# Mutating a minibinder against a MerR family transcriptional regulator

The target is a MerR family transcriptional regulator from Pseudomonadota.

Target sequence: MRIGELAARSGLTASRIRFYEASGLISAVERGANNYREYTPDAVLLLEIITSAQNAGFSLQEIRRLMPPRFDAKFDASHHDELVGALKRKVAEIEALRERLAESLERLHGIIDTIENRPEGLSCGDNAKRVMTRFRKQGASAPKTRRAPRARSS

Starting binder sequence: SLLVERGLRLFEELAAIISAEEALRRVKQNYPDLSDDDLTEIVVRYFRARGADDEGERVWEKYAASQ

Structure prediction before any mutation:
Amino acid sequence: MRIGELAARSGLTASRIRFYEASGLISAVERGANNYREYTPDAVLLLEIITSAQNAGFSLQEIRRLMPPRFDAKFDASHHDELVGALKRKVAEIEALRERLAESLERLHGIIDTIENRPEGLSCGDNAKRVMTRFRKQGASAPKTRRAPRARSS
Amino acid sequence: SLLVERGLRLFEELAAIISAEEALRRVKQNYPDLSDDDLTEIVVRYFRARGADDEGERVWEKYAASQ
Repeated sequence: MRIGELAARSGLTASRIRFYEASGLISAVERGANNYREYTPDAVLLLEIITSAQNAGFSLQEIRRLMPPRFDAKFDASHHDELVGALKRKVAEIEALRERLAESLERLHGIIDTIENRPEGLSCGDNAKRVMTRFRKQGASAPKTRRAPRARSS
Repeated sequence: SLLVERGLRLFEELAAIISAEEALRRVKQNYPDLSDDDLTEIVVRYFRARGADDEGERVWEKYAASQ
């Protein structure tokens, strides 16, 4: 199929497909002297694999290293071990990020609680100082354990 | 190929001082015979050498969309 049809079937722009080809992630089959790019039907699946891996947090460099040289190449034990190792490393990276996001979420909840429990008559400046004092403490400490909901004023 | 090498050297000089998208636009202006495939190769080679393939994708997409 031509690049226009491949773009339509994959939901990608032709420019993005050309970038993947130039990056060595996909290959066209050249036809004649007019520089027409043609792709096998397997290219649709290959593009889906590439974009799914990017969405899962793999870099293009990681994807290029892990992709077999041909789509129909034999899947050997060396490639299997490399792929499994890369997947395990990515899981560990995502788990570490999840922990950091959980810490950030705990800090935000603490800030919200601090604001919602604002003493009556406190100036905007004094409340900001109070909030920032709490935020600095939470940025340096273990997860917050306070959970009681606060009454909201209206 | 020689044109691509000259374009890549200019891109390297400009990308140190202006955005990569603007650098690529100026490379095309200075070497109008560079094809889109040539410009894509320049971007791929520059960012791969710096371990930044994903940034290369973003730069190329932004440039291509502006054309």

All structures and effects described here come from comparing computed models, and none has been measured.

Trial 1. Predicted affinity following E61R turns out lower than that of the parent, the best design so far. Glu61, in the binder's fourth helix, hydrogen-bonds to target Thr13, Ser15 and the backbone of Arg16, and rests against Arg16. The variant cannot be placed reliably on the target. Arginine probably suits the site poorly because it replaces a hydrogen-bond acceptor with a donor and brings positive charge near Arg16.

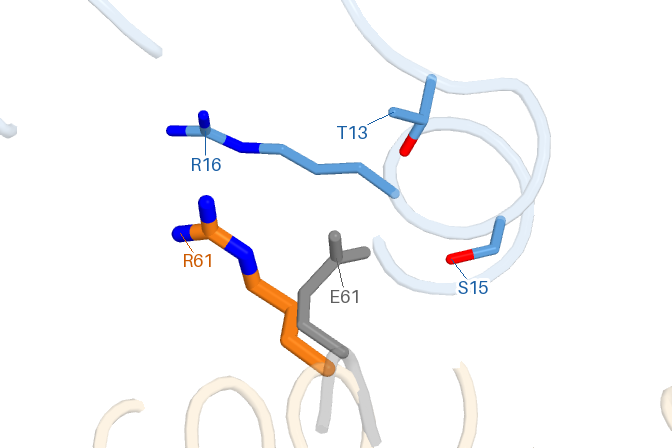
E61R beside target Thr13, Ser15 and Arg16, with the old side chain gray, the new one orange and target residues blue. These views use one predicted model apiece and draw its polar contacts as dashes; the text follows the consensus of the predictions, so the two can differ.

Trial 2. The G56M variant's computed affinity sinks far below the parent's. Gly56, also in the binder's fourth helix, only grazes target Phe19, and with methionine the model finds no dependable binding arrangement. A sparse contact need not mean an empty pocket: the absence of a side chain may be what lets this helix approach the target.

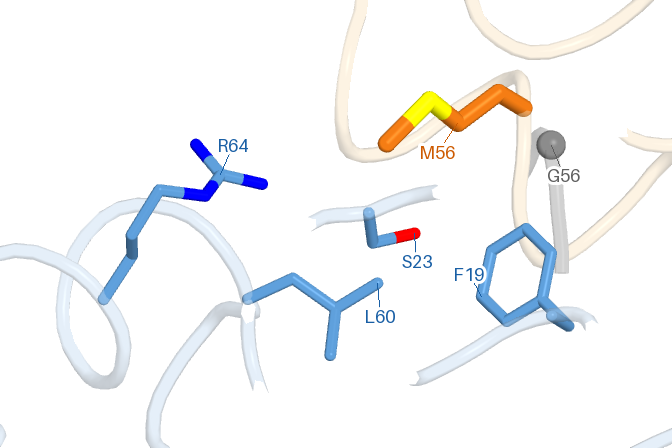
G56M with target Phe19, Ser23, Leu60 and Arg64.

Trial 3. Modelled binding by the V44I variant trails that of the parent. Val44, in the binder's third helix, lies against target Phe19 and Ala22. Isoleucine is similarly hydrophobic and adds just one carbon, yet the variant's placement becomes uncertain, suggesting a snug fit with little spare room.

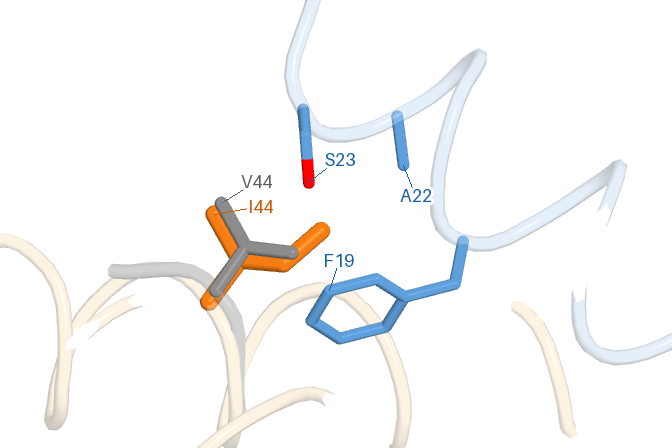
V44I with target Phe19, Ala22 and Ser23.

Trial 4. Adding E61Y to the binder is expected to make binding much weaker. No trustworthy complex emerges. Tyrosine is uncharged, but its bulky ring is unlikely to reproduce the hydrogen bonds that the glutamate makes around target Thr13, Ser15 and Arg16.

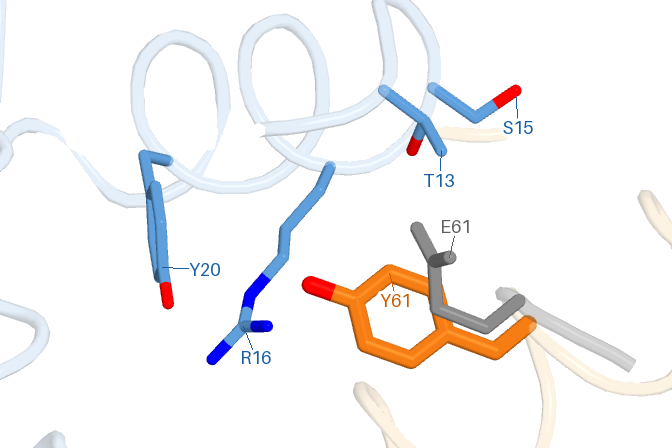
E61Y with target Thr13, Ser15, Arg16 and Tyr20.

Trial 5. According to the structural model, E57N greatly decreases binding to the target. Glu57, in the binder's fourth helix, forms a salt bridge with target Arg16, hydrogen-bonds to Tyr20 and Gln54, and nestles against Phe19, Tyr20 and Leu60. The variant's position is unresolved. Asparagine is one carbon shorter and may be unable to reach the polar partners beyond the hydrophobic surface.

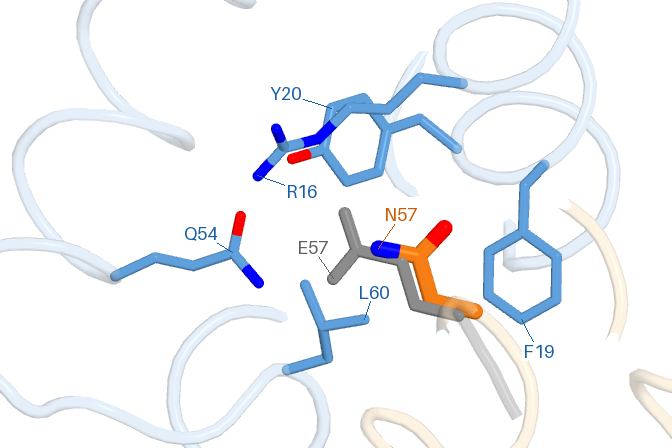
E57N with target Arg16, Phe19, Tyr20, Gln54 and Leu60.

Trial 6. D54H, when placed in the parent, shifts predicted binding sharply for the worse. Asp54, in the binder's fourth helix, sits against target Ser59 and Leu60 and hydrogen-bonds to the Leu60 backbone. Histidine yields no convincing complex. A small carboxylate is a good partner for an exposed backbone NH, and the larger ring probably cannot adopt the same geometry.

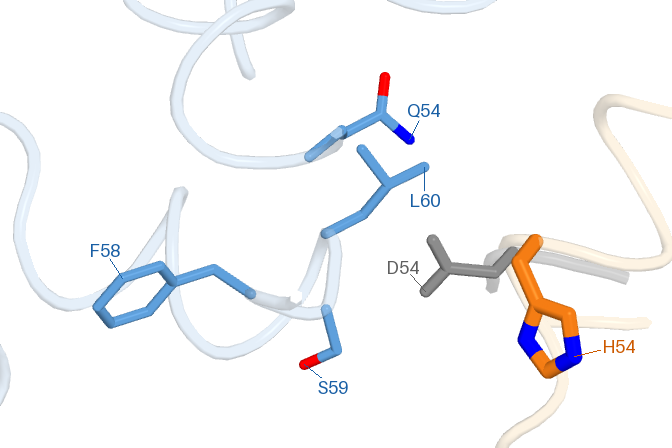
D54H with target Gln54, Phe58, Ser59 and Leu60.

Trial 7. Predicted affinity following E57D and E61N together turns out much lower, and the binder's placement is unreliable. Both mutations shorten side chains that reach toward target Arg16 and its neighbors. Keeping the negative charge at binder position 57 does not preserve the result, although the loss cannot be assigned to either mutation alone.

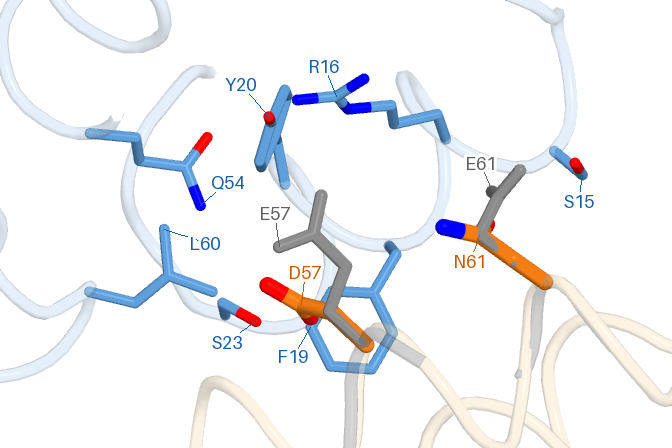
E57D and E61N laid onto the parent's pose, with target Ser15, Arg16, Phe19, Tyr20, Ser23, Gln54 and Leu60.

Trial 8. The D53Y variant's computed affinity falls below the parent's. Asp53, in the binder's fourth helix, touches target Leu60 and forms a salt bridge with Arg64. An aromatic ring could in principle pack against either residue, but the model settles on no clear arrangement. Tyrosine may simply be too bulky and rigid here.

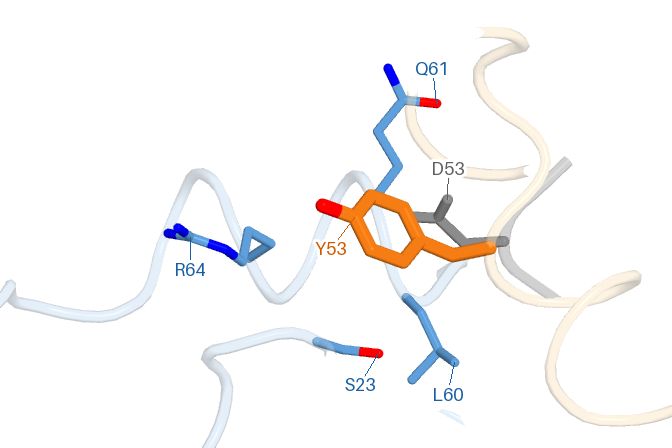
D53Y with target Ser23, Leu60, Gln61 and Arg64.

Trial 9. Modelled binding by the variant carrying E57M and E61Y lags far behind that of the parent, with no credible docking. Methionine could cover target Phe19 and Leu60, but it is a poor substitute for the hydrogen bonds to Tyr20 and Gln54. Since E61Y alone already causes a large predicted loss, the effect of methionine remains unknown.

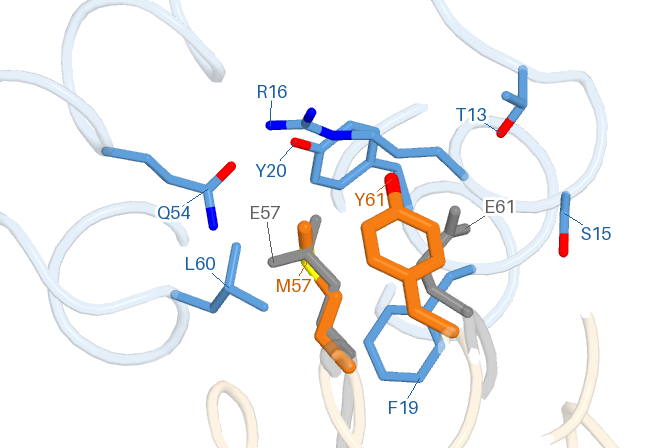
E57M and E61Y with target Thr13, Ser15, Arg16, Phe19, Tyr20, Gln54 and Leu60.

Trial 10. Adding V44T to the binder is expected to weaken binding greatly. Threonine has nearly the shape of valine but presents a hydroxyl in place of a methyl to target Phe19 and Ala22. The complex becomes poorly defined. Together with V44I, this suggests that the position is sensitive to both size and polarity.

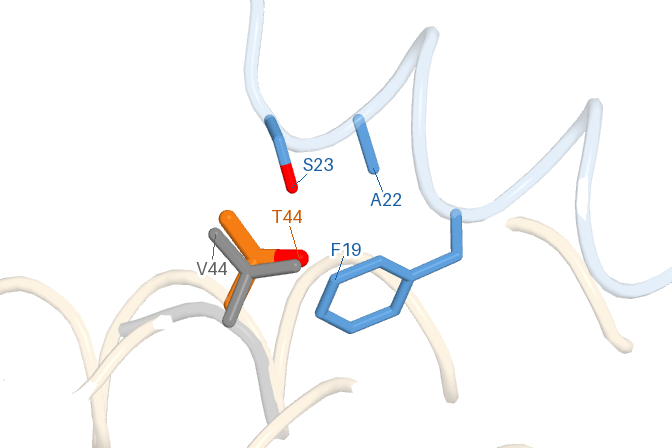
V44T with target Phe19, Ala22 and Ser23.

Trial 11. According to the structural model, D53Q leaves binding essentially unaffected, and the parent is retained. Glutamine still touches target Leu60 but gives up the salt bridge with Arg64. That ion pair therefore appears dispensable, which supports shape as the explanation for the earlier tyrosine result.

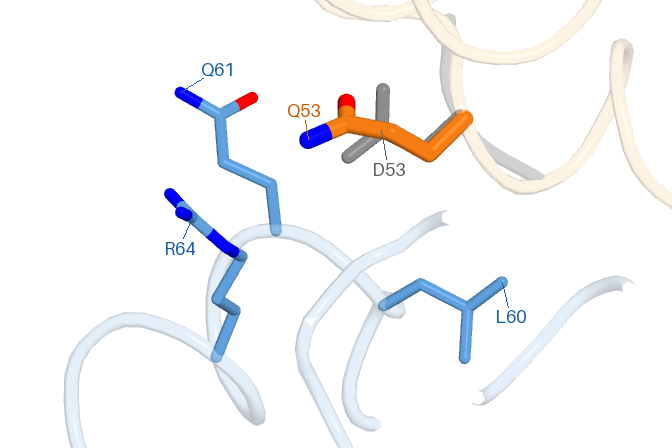
D53Q with target Leu60, Gln61 and Arg64.

Trial 12. I17T, when placed in the parent, shifts predicted binding favorably, and this variant becomes the new parent. Position 17 lies in the binder's first helix, and neither residue makes steady contact with the target. Elsewhere, binder Asp36 gains a salt bridge with target Arg18. A subtle adjustment of the helices is possible, but the contacts do not show how the mutation acts.

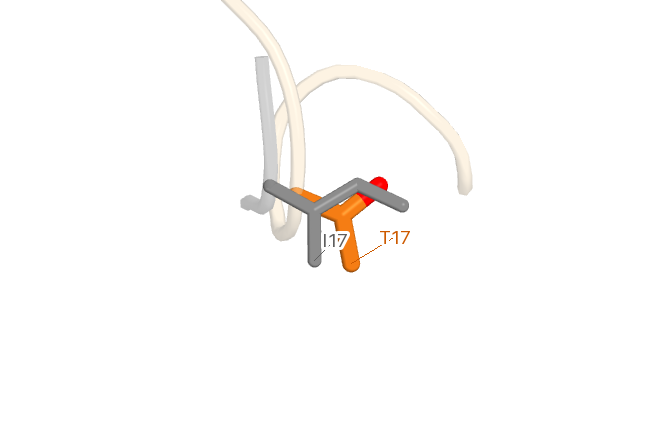
I17T, with no target residue close enough to be drawn.

Trial 13. Predicted affinity following D54H, now tried alongside I17T, turns out much lower. Once more the model cannot position the binder with confidence. The same result in two backgrounds strengthens the inference that aspartate's close fit against target Ser59 and the Leu60 backbone matters.

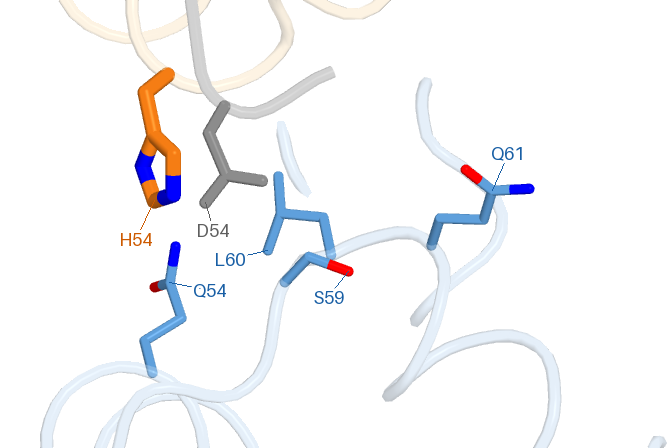
D54H with target Gln54, Ser59, Leu60 and Gln61.

Trial 14. The E57Q variant's computed affinity rises above the parent's, and the mutation is carried forward. Glutamine keeps glutamate's length, its packing against target Phe19 and Leu60, and its hydrogen bonds to Tyr20 and Gln54. The salt bridge with Arg16 passes to binder Glu61, which relinquishes its hydrogen bonds to Thr13, Ser15 and the Arg16 backbone. A neutral amide may be cheaper than a carboxylate to bury beside hydrophobic residues.

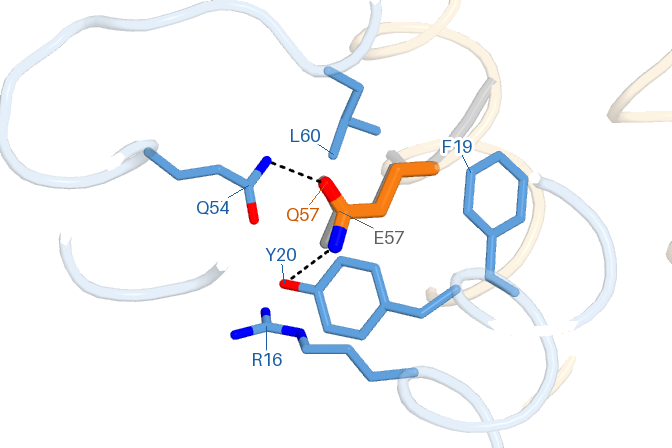
E57Q with target Arg16, Phe19, Tyr20, Gln54 and Leu60.

Trial 15. Modelled binding by the R48Q variant resembles that of the parent, so the mutation is not kept. Arg48, in the binder's third helix, hydrogen-bonds to the backbone of target Ser23 and lies against the like-charged Arg64. Glutamine preserves the hydrogen bond while removing both the repulsion and the packing, two changes that may cancel.

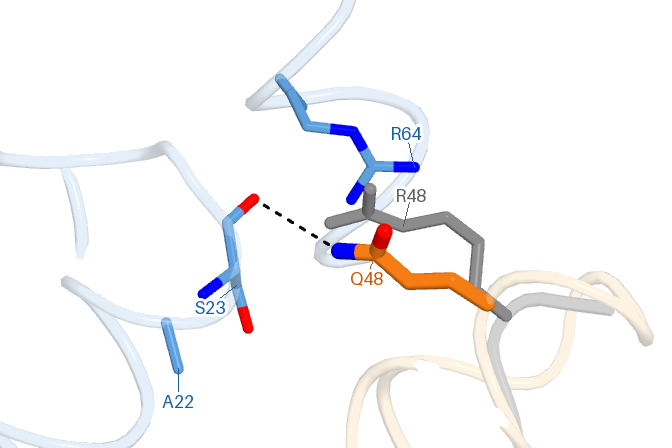
R48Q with target Ala22, Ser23 and Arg64.

Trial 16. Adding T40A and D53E to the binder is expected to make binding tighter, and both enter the parent. In the third helix, Thr40 packs against target Phe19 and Ala22, whereas alanine only brushes these residues and Arg18. Binder Val43 now meets Phe19, and Val44 gains contact with Ser23. The longer Glu53 keeps aspartate's contacts with target Leu60 and Arg64 and adds a hydrogen bond to Ser23. Closer seating of the helix and the new bond are both plausible contributors, but neither mutation is tested alone.

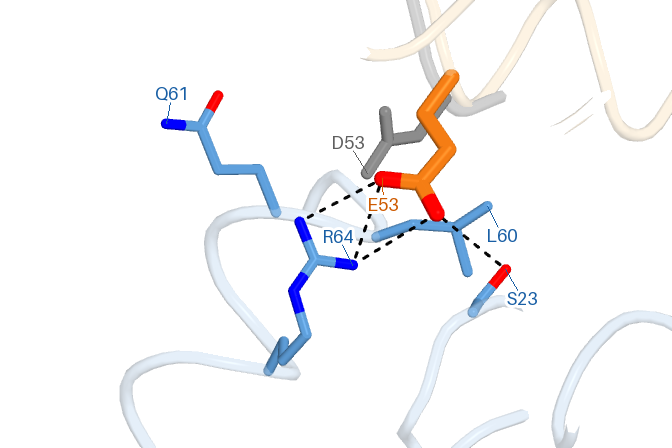
D53E with target Ser23, Leu60, Gln61 and Arg64.

Trial 17. According to the structural model, Q57N greatly decreases binding. Asparagine still touches target Phe19 and Leu60 but loses the hydrogen bonds to Tyr20 and Gln54. Other contacts shift too: binder Glu53 loses its bond to Ser23, and Asp54 its packing on Leu60. Binder Trp60 trades packing for a hydrogen bond at Ser15, and Asp37 gains packing on Arg18. Since the amide group is unchanged, insufficient reach is the likely cause, as with E57N.

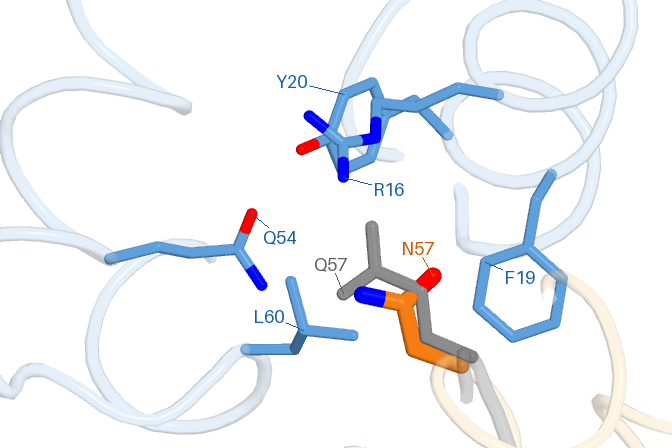
Q57N with target Arg16, Phe19, Tyr20, Gln54 and Leu60.

Trial 18. D37S, when placed in the parent, leaves predicted binding about where it was and is not adopted. Asp37, in the binder's third helix, forms salt bridges with target Arg18 and Arg37, whereas serine makes only a hydrogen bond to Arg37. These ion pairs may contribute little because water competes for the charged groups.

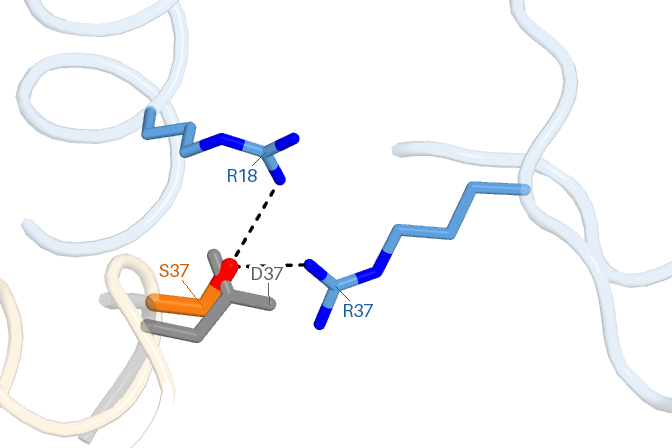
D37S with target Arg18 and Arg37.

The best design overall comes from trial 16 and carries I17T, T40A, D53E and E57Q. Its interface is modelled with confidence, and its predicted binding is far better than that of the starting design.

Final binder sequence: SLLVERGLRLFEELAATISAEEALRRVKQNYPDLSDDDLAEIVVRYFRARGAEDEGQRVWEKYAASQ

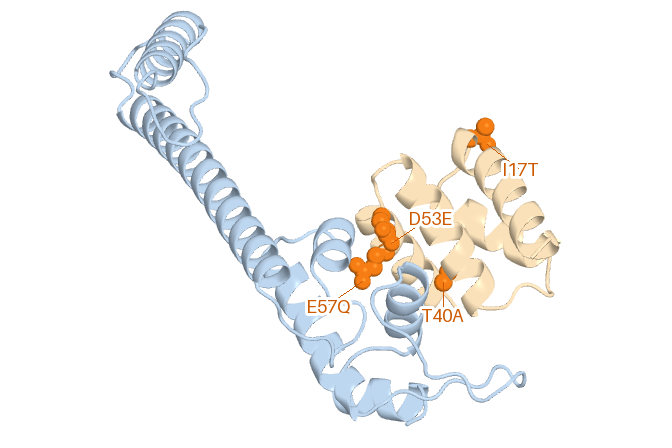
The final complex, with the target pale blue, the binder pale orange and side chains that differ from the start as orange spheres.

Against this target, the predictions favor close hydrophobic packing around Phe19, bordered by polar side chains of the right length. Binder Val43, Val44 and the unmutated Trp60 cover that phenylalanine. Valine fares best of the residues tried at position 44, and glycine is preferred to methionine at 56. Position 57 favors glutamine, which lies across target Phe19 and Leu60 while reaching Tyr20 and Gln54. Aspartate suits position 54, at the target's Leu60 backbone, and glutamate suits position 61, beside its Arg16.

The models also favor Ala40 and Glu53 as a pair, and Thr17 away from the interface. Charge seems less important at binder positions 37, 48 and 53, where a neutral polar replacement makes little difference. The changes to avoid, on these predictions, are a shorter side chain at 57, a larger or more polar one at 44, added bulk at 56, rings at 53, 54 or 61, and a positive charge facing target Arg16.